A phenylalanine sat on a helix of the target, a DNA-binding response regulator of the OmpR family, with isoleucines and glutamates around it. This patch, part greasy and part acidic, was the site for a nanobody binder.

Target sequence: MKKCIYVVEDNPSIREIIEFLLIEELYEVKTCPTISDFWLEMNKHLPDMVILDIMLPDGSGLDICNRLKQNIKTHRIPVMMMSANNHLNAVKAKCDAEDFINKPFDLNDFASRIERYLAA

Starting nanobody: EVQLLESGGGEVQPGGSLRLSCAASGFGVSDANMSWYRQAPGKQREWVSIIFSSGFIAYAESVKGRFTISRDNAKNTLYLQMSSLRAEDTAVYYCARFTFADIRGSRRLIIYWGQGTLVTVKP

Folding the sequences together gives this model.
Amino acid sequence: MKKCIYVVEDNPSIREIIEFLLIEELYEVKTCPTISDFWLEMNKHLPDMVILDIMLPDGSGLDICNRLKQNIKTHRIPVMMMSANNHLNAVKAKCDAEDFINKPFDLNDFASRIERYLAA
Amino acid sequence: EVQLLESGGGEVQPGGSLRLSCAASGFGVSDANMSWYRQAPGKQREWVSIIFSSGFIAYAESVKGRFTISRDNAKNTLYLQMSSLRAEDTAVYYCARFTFADIRGSRRLIIYWGQGTLVTVKP
């Protein structure tokens, strides 16, 4: 049974790369360019993992992370935050995500991190 | 009919260079997502490099800085320039075209494969 990953990222090139990589690693993937699109997908089905860009056109990925961690139905879903400009320490203080990765990121490292969180 | 024909493989000494070509027919390389994969004996096929229809390019970490993907739209051909070759690069190299598809709510790749070209880097 394939694990399902939701990715929230507004850059279309980054979405395509992540989508390609995750499909090649045999995951089911849904990519969302906005927070609004993400919540529409969440209302249909819950994923096994969420990957969030912090800066989104309609708000902050930190709000998504905090809402997921505060809800009993979703708080156990692993969350990985993607950040540009190496602001990780400030981000770590603002949400209980399982992991934080800088952009640009190494594709093999990205895939390895995901595998660790979904191997349970 | 989609067809992909690889060429340019052969034997090379460590540190050497080769250029692989992939002649495409049935579609335009400029309008497609294209990639190179490789499969070493006894190992799983792995992606090596990708060029999206948008022009965005990515490389597997093991080849970054040594391999360059490109396309010639006039010749409808995809290339892989390989340099600083190592014994670990010995594999059958495949050209591929891929698209994304939704099949019953599942996002999948539909991949059209070439026949492959053998690259051997002598130990």

All structures here were computed, and every verdict on binding is a prediction drawn from them, not a measurement. In the starting model, that phenylalanine, the target's F20, touched the binder's W47, I50, F98, F100 and L109. Each trial was compared with the baseline, the best design up to that point.

The first trial made the swap F98Y in the binder's CDR3 loop, where F98 rested against target F20. Against the baseline, F98Y was predicted to leave the nanobody a far poorer binder. No reliable bound arrangement emerged, so there were no new contacts to inspect. Tyrosine adds only a hydroxyl, which may have been costly to bury beside a nonpolar ring.

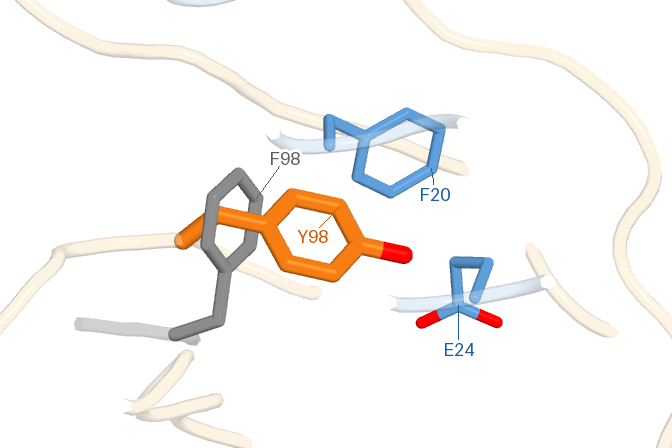
F98Y near target F20 and E24, with the old side chain gray, the new one orange and target residues blue. Throughout, dashed lines are the polar contacts of just the one model drawn; the text goes by what most predictions agree on, which may be fewer bonds.

Next came I50F in CDR2, where the isoleucine also leaned on target F20. The swap reduced predicted binding. F50 still reached F20, and binder N33 gained a hydrogen bond to target E16, but binder W47 lost its contact with F20. The larger side chain may have crowded out its neighbour.

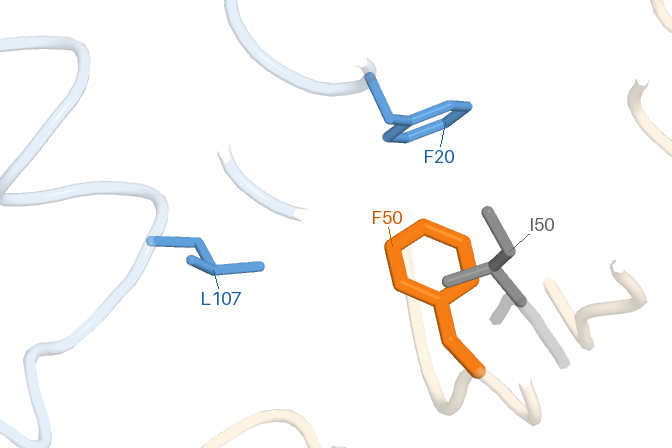
I50F beside target F20 and L107.

The third trial paired F98Y with F100R. In the baseline, F98 touched target F20, while F100 lay across target E19, F20 and I23. The variant was expected to bind far more weakly. It could not be placed on the target with confidence. Since F98Y alone had done the same, the arginine's own effect remained unknown.

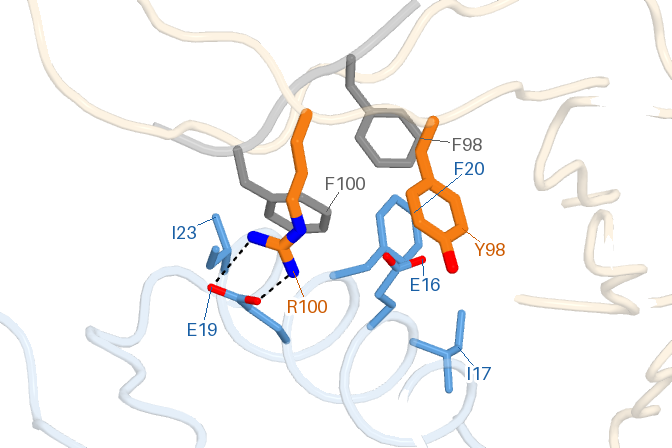
F98Y and F100R with target E16, I17, E19, F20 and I23.

F52Y altered a CDR2 ring that lay against target E16 and I17. It was predicted to make a much poorer binder than the baseline. The model settled on no dependable complex, perhaps because the added hydroxyl found neither room nor a hydrogen-bond partner.

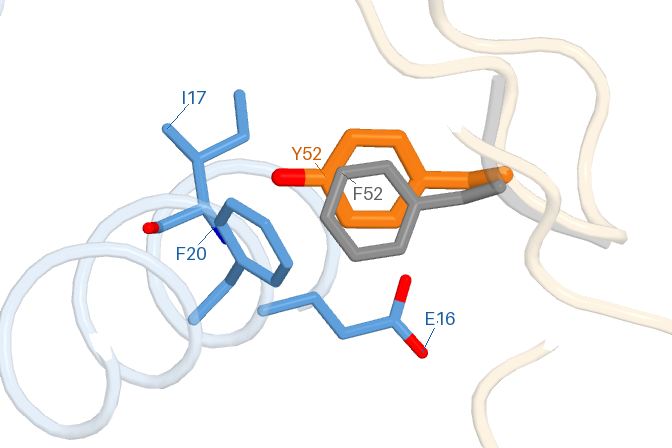
F52Y laid onto the earlier design's pose, with target E16, I17 and F20.

F100D replaced the CDR3 ring spanning target E19, F20 and I23 with aspartate. This swap sharply reduced computed binding. The binder's placement became uncertain, plausibly because a nonpolar surface had given way to a negative charge near target E19. The starting design remained the baseline.

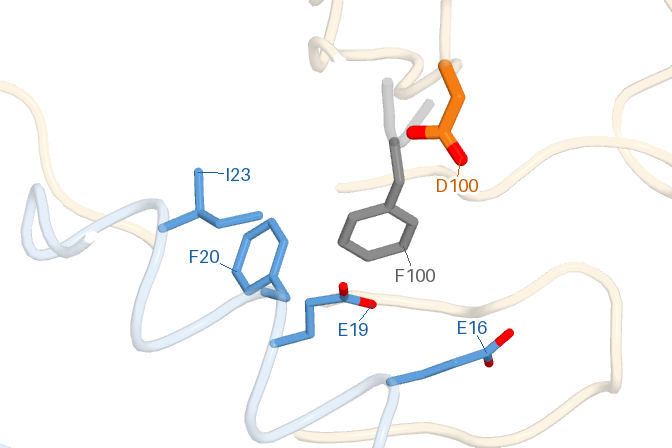
F100D laid onto the earlier design's pose, with target E16, E19, F20 and I23.

The sixth trial combined R108G and I111H in CDR3. R108 sat near another positive charge, target K2, and I111 only grazed target E24. The variant was expected to bind more strongly, and it became the baseline. G108 brushed target I23, H111 still grazed E24, and binder W47 gained contact with E24. Relief of charge repulsion was one possible reason, but this trial could not separate the two swaps.

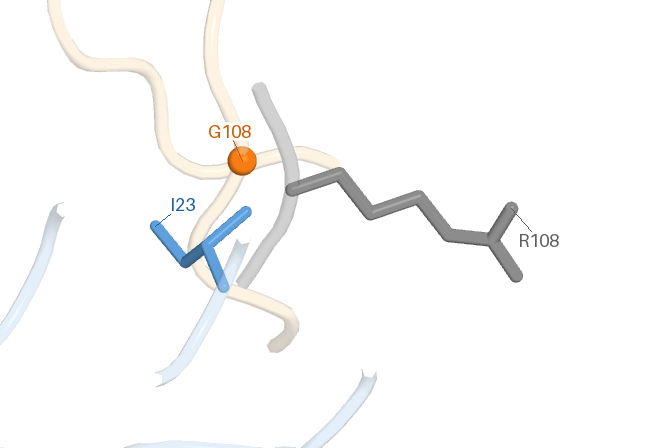
R108G beside target I23.

R107F changed a CDR3 arginine that formed a salt bridge with target E19 and, in the starting model, also lay along target I23 and V29. The swap was predicted to leave a far poorer binder. No trustworthy complex was found. A ring can cover nonpolar surface but cannot pair with a glutamate's charge, which may explain the loss.

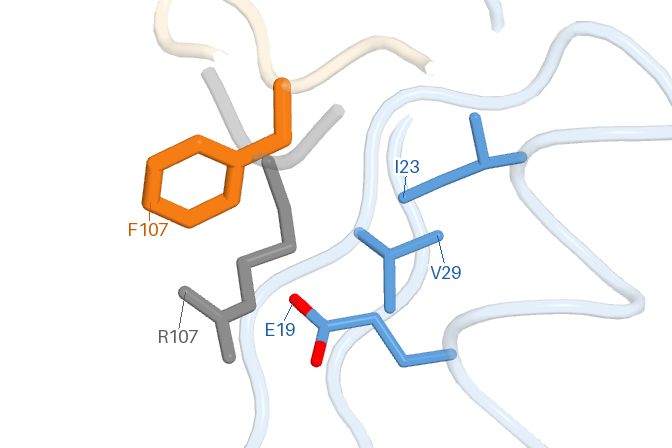
R107F with target E19, I23 and V29.

F100I put a smaller, branched side chain in place of the ring, which now touched target E16, E19, F20 and I23. The swap boosted predicted binding and was carried forward. I100 touched only E19 and F20, while binder N33 gained a hydrogen bond to E16. Isoleucine probably preserved the nonpolar cover that aspartate lacked while letting nearby residues settle better.

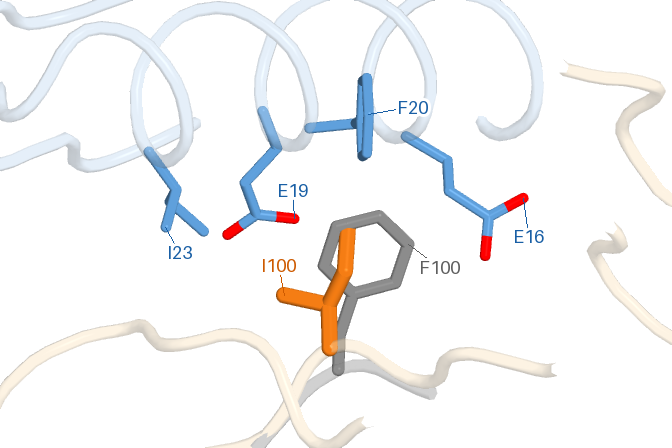
F100I with target E16, E19, F20 and I23.

I100V then trimmed one carbon from the isoleucine lying against target E19 and F20. This variant was expected to bind far more weakly than the baseline. V100 kept E19 but no longer reached F20, suggesting that this position needed enough length to meet the ring. An unfavourable approach of binder E61 to target D106 also vanished, evidently without making up the loss.

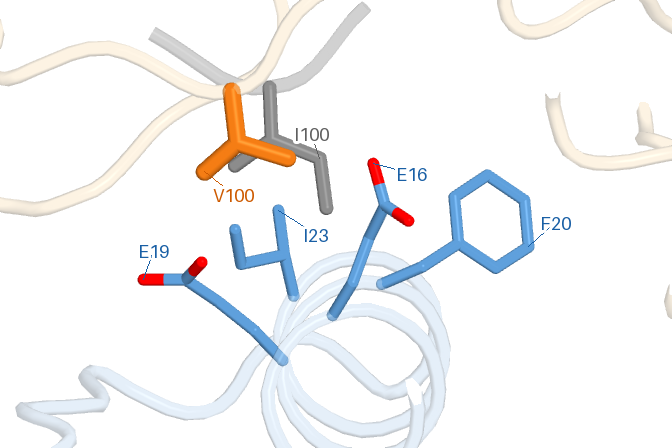
I100V with target E16, E19, F20 and I23.

N33L, in CDR1, replaced the asparagine that hydrogen-bonded to target E16. It was predicted to make a poorer binder. L33 nestled against target E16 and F20, and binder F52 and S53 gained contacts. However, binder Y37 and W47 lost their packing against target E24, and binder Y59 lost a backbone hydrogen bond to target N108. Trading a polar bond for bulk seemed to shift the whole interface.

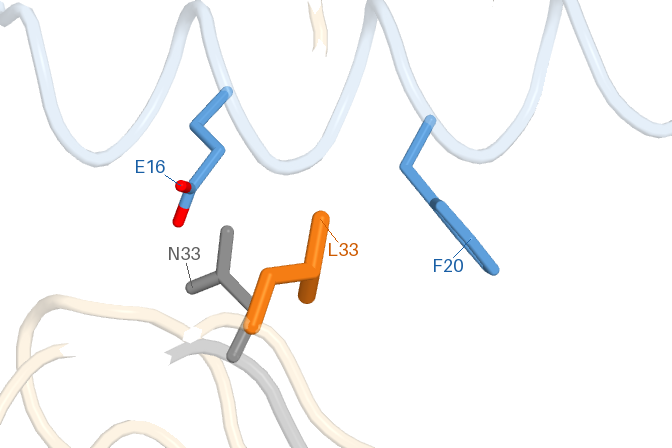
N33L beside target E16 and F20.

L109M changed the CDR3 leucine that touched target F20, I23 and E24. The swap reduced modelled binding. Methionine kept those partners, and binder F52 and I100 gained contacts, but binder R107 lost its packing against target E19 and Y59 lost its bond to target N108. Leucine's branched shape may have held the loop better, though the local contacts did not show why.

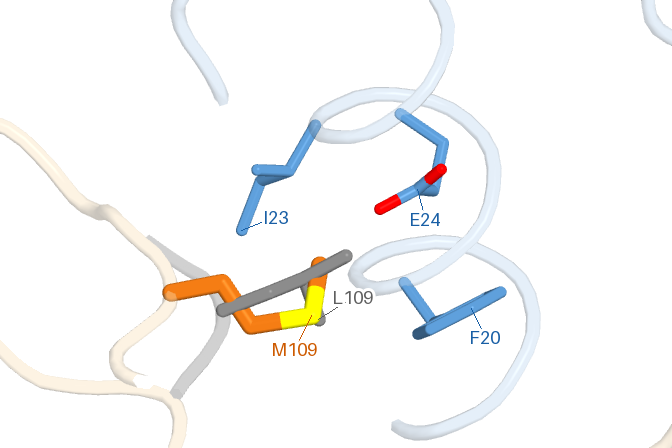
L109M with target F20, I23 and E24.

R107E reversed the charge of the arginine that lay against target E19 and formed a salt bridge with it. The variant was expected to show far weaker binding. It yielded no credible bound arrangement, and repulsion between the glutamates was a likely cause. Together with R107F, this pointed to a need for the positive charge.

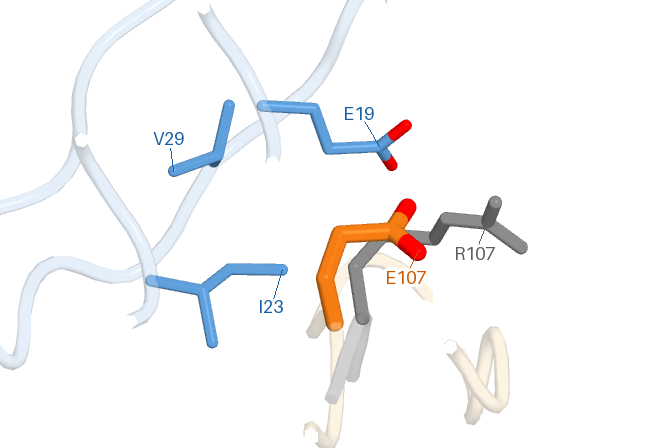
R107E with target E19, I23 and V29.

F98V exchanged a binder ring resting on target F20 for a small branched side chain. Predicted binding was about unchanged, and the baseline kept F98. V98 still touched F20, while binder F52 gained contact with target E16 and W47 lost contact with target E24. Read alongside F98Y, this suggested that the position tolerated a smaller nonpolar group far better than an added hydroxyl.

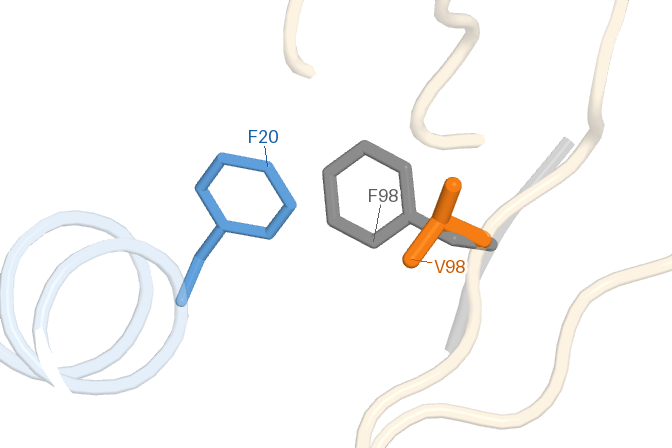
F98V beside target F20.

G108R restored arginine where the binder's glycine just brushed target I23. The swap boosted predicted binding and joined the baseline. R108 also only brushed I23, so the contacts did not explain the gain. The result cast doubt on charge relief as the reason for the sixth trial's improvement and hinted at I111H, although F100I had changed the loop in between.

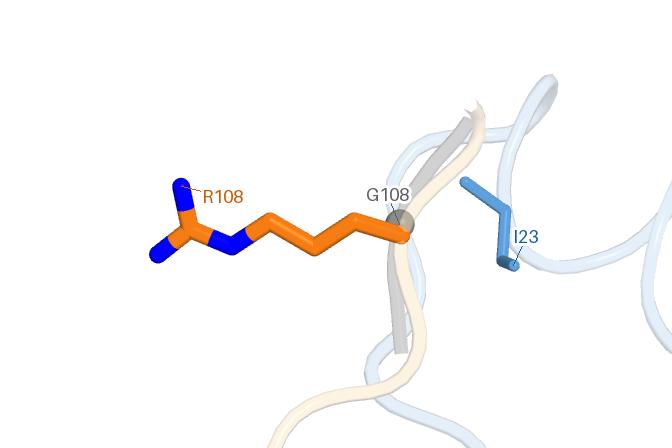
G108R beside target I23.

Y59A removed a CDR2 ring from a residue whose backbone hydrogen-bonded to target N108. The variant was expected to bind on par with the baseline and was not adopted. A59 kept the bond, probably because a backbone contact asks little of the side chain.

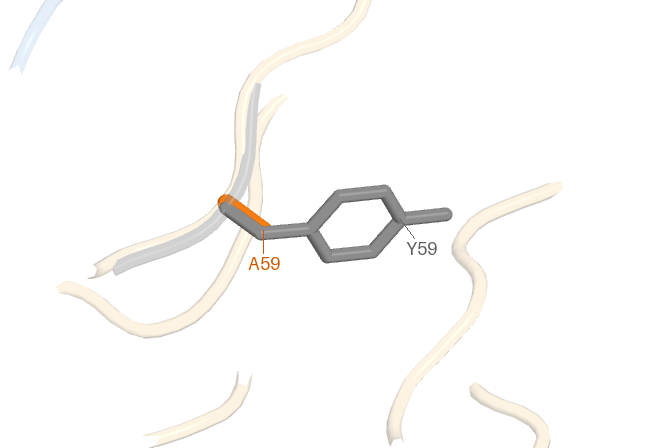
Y59A, with no target residue close enough to be drawn.

The best design overall came from the G108R trial. It differed from the start only by F100I and I111H, and was predicted to bind far better.

Final nanobody: EVQLLESGGGEVQPGGSLRLSCAASGFGVSDANMSWYRQAPGKQREWVSIIFSSGFIAYAESVKGRFTISRDNAKNTLYLQMSSLRAEDTAVYYCARFTIADIRGSRRLIHYWGQGTLVTVKP

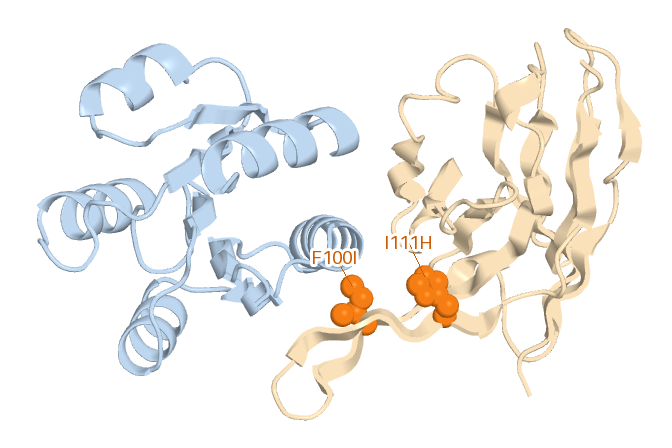
The final complex, with the target pale blue, the binder pale orange and the side chains changed by F100I and I111H as orange spheres.

For this target, the predictions favored a closely fitted nonpolar collar around its F20, built from binder W47, I50, F52, F98, I100 and L109. Isoleucine did best at position 100 and beat phenylalanine at 50, leucine beat methionine at 109, and either phenylalanine or valine served at 98. Around that core, the favored design gave the target's acids polar partners: binder R107 for E19, N33 for E16, Y37 for E24 and K64 for D106, though the last two were never varied. Binder E61 and the backbone of Y59 held target N108. Binder R108 and H111 belonged to the best combination without a clear structural reason. The predictions argued against tyrosine at binder positions 52 and 98, an acidic or too-short side chain at 100, leucine at 33, and giving up the positive charge at 107.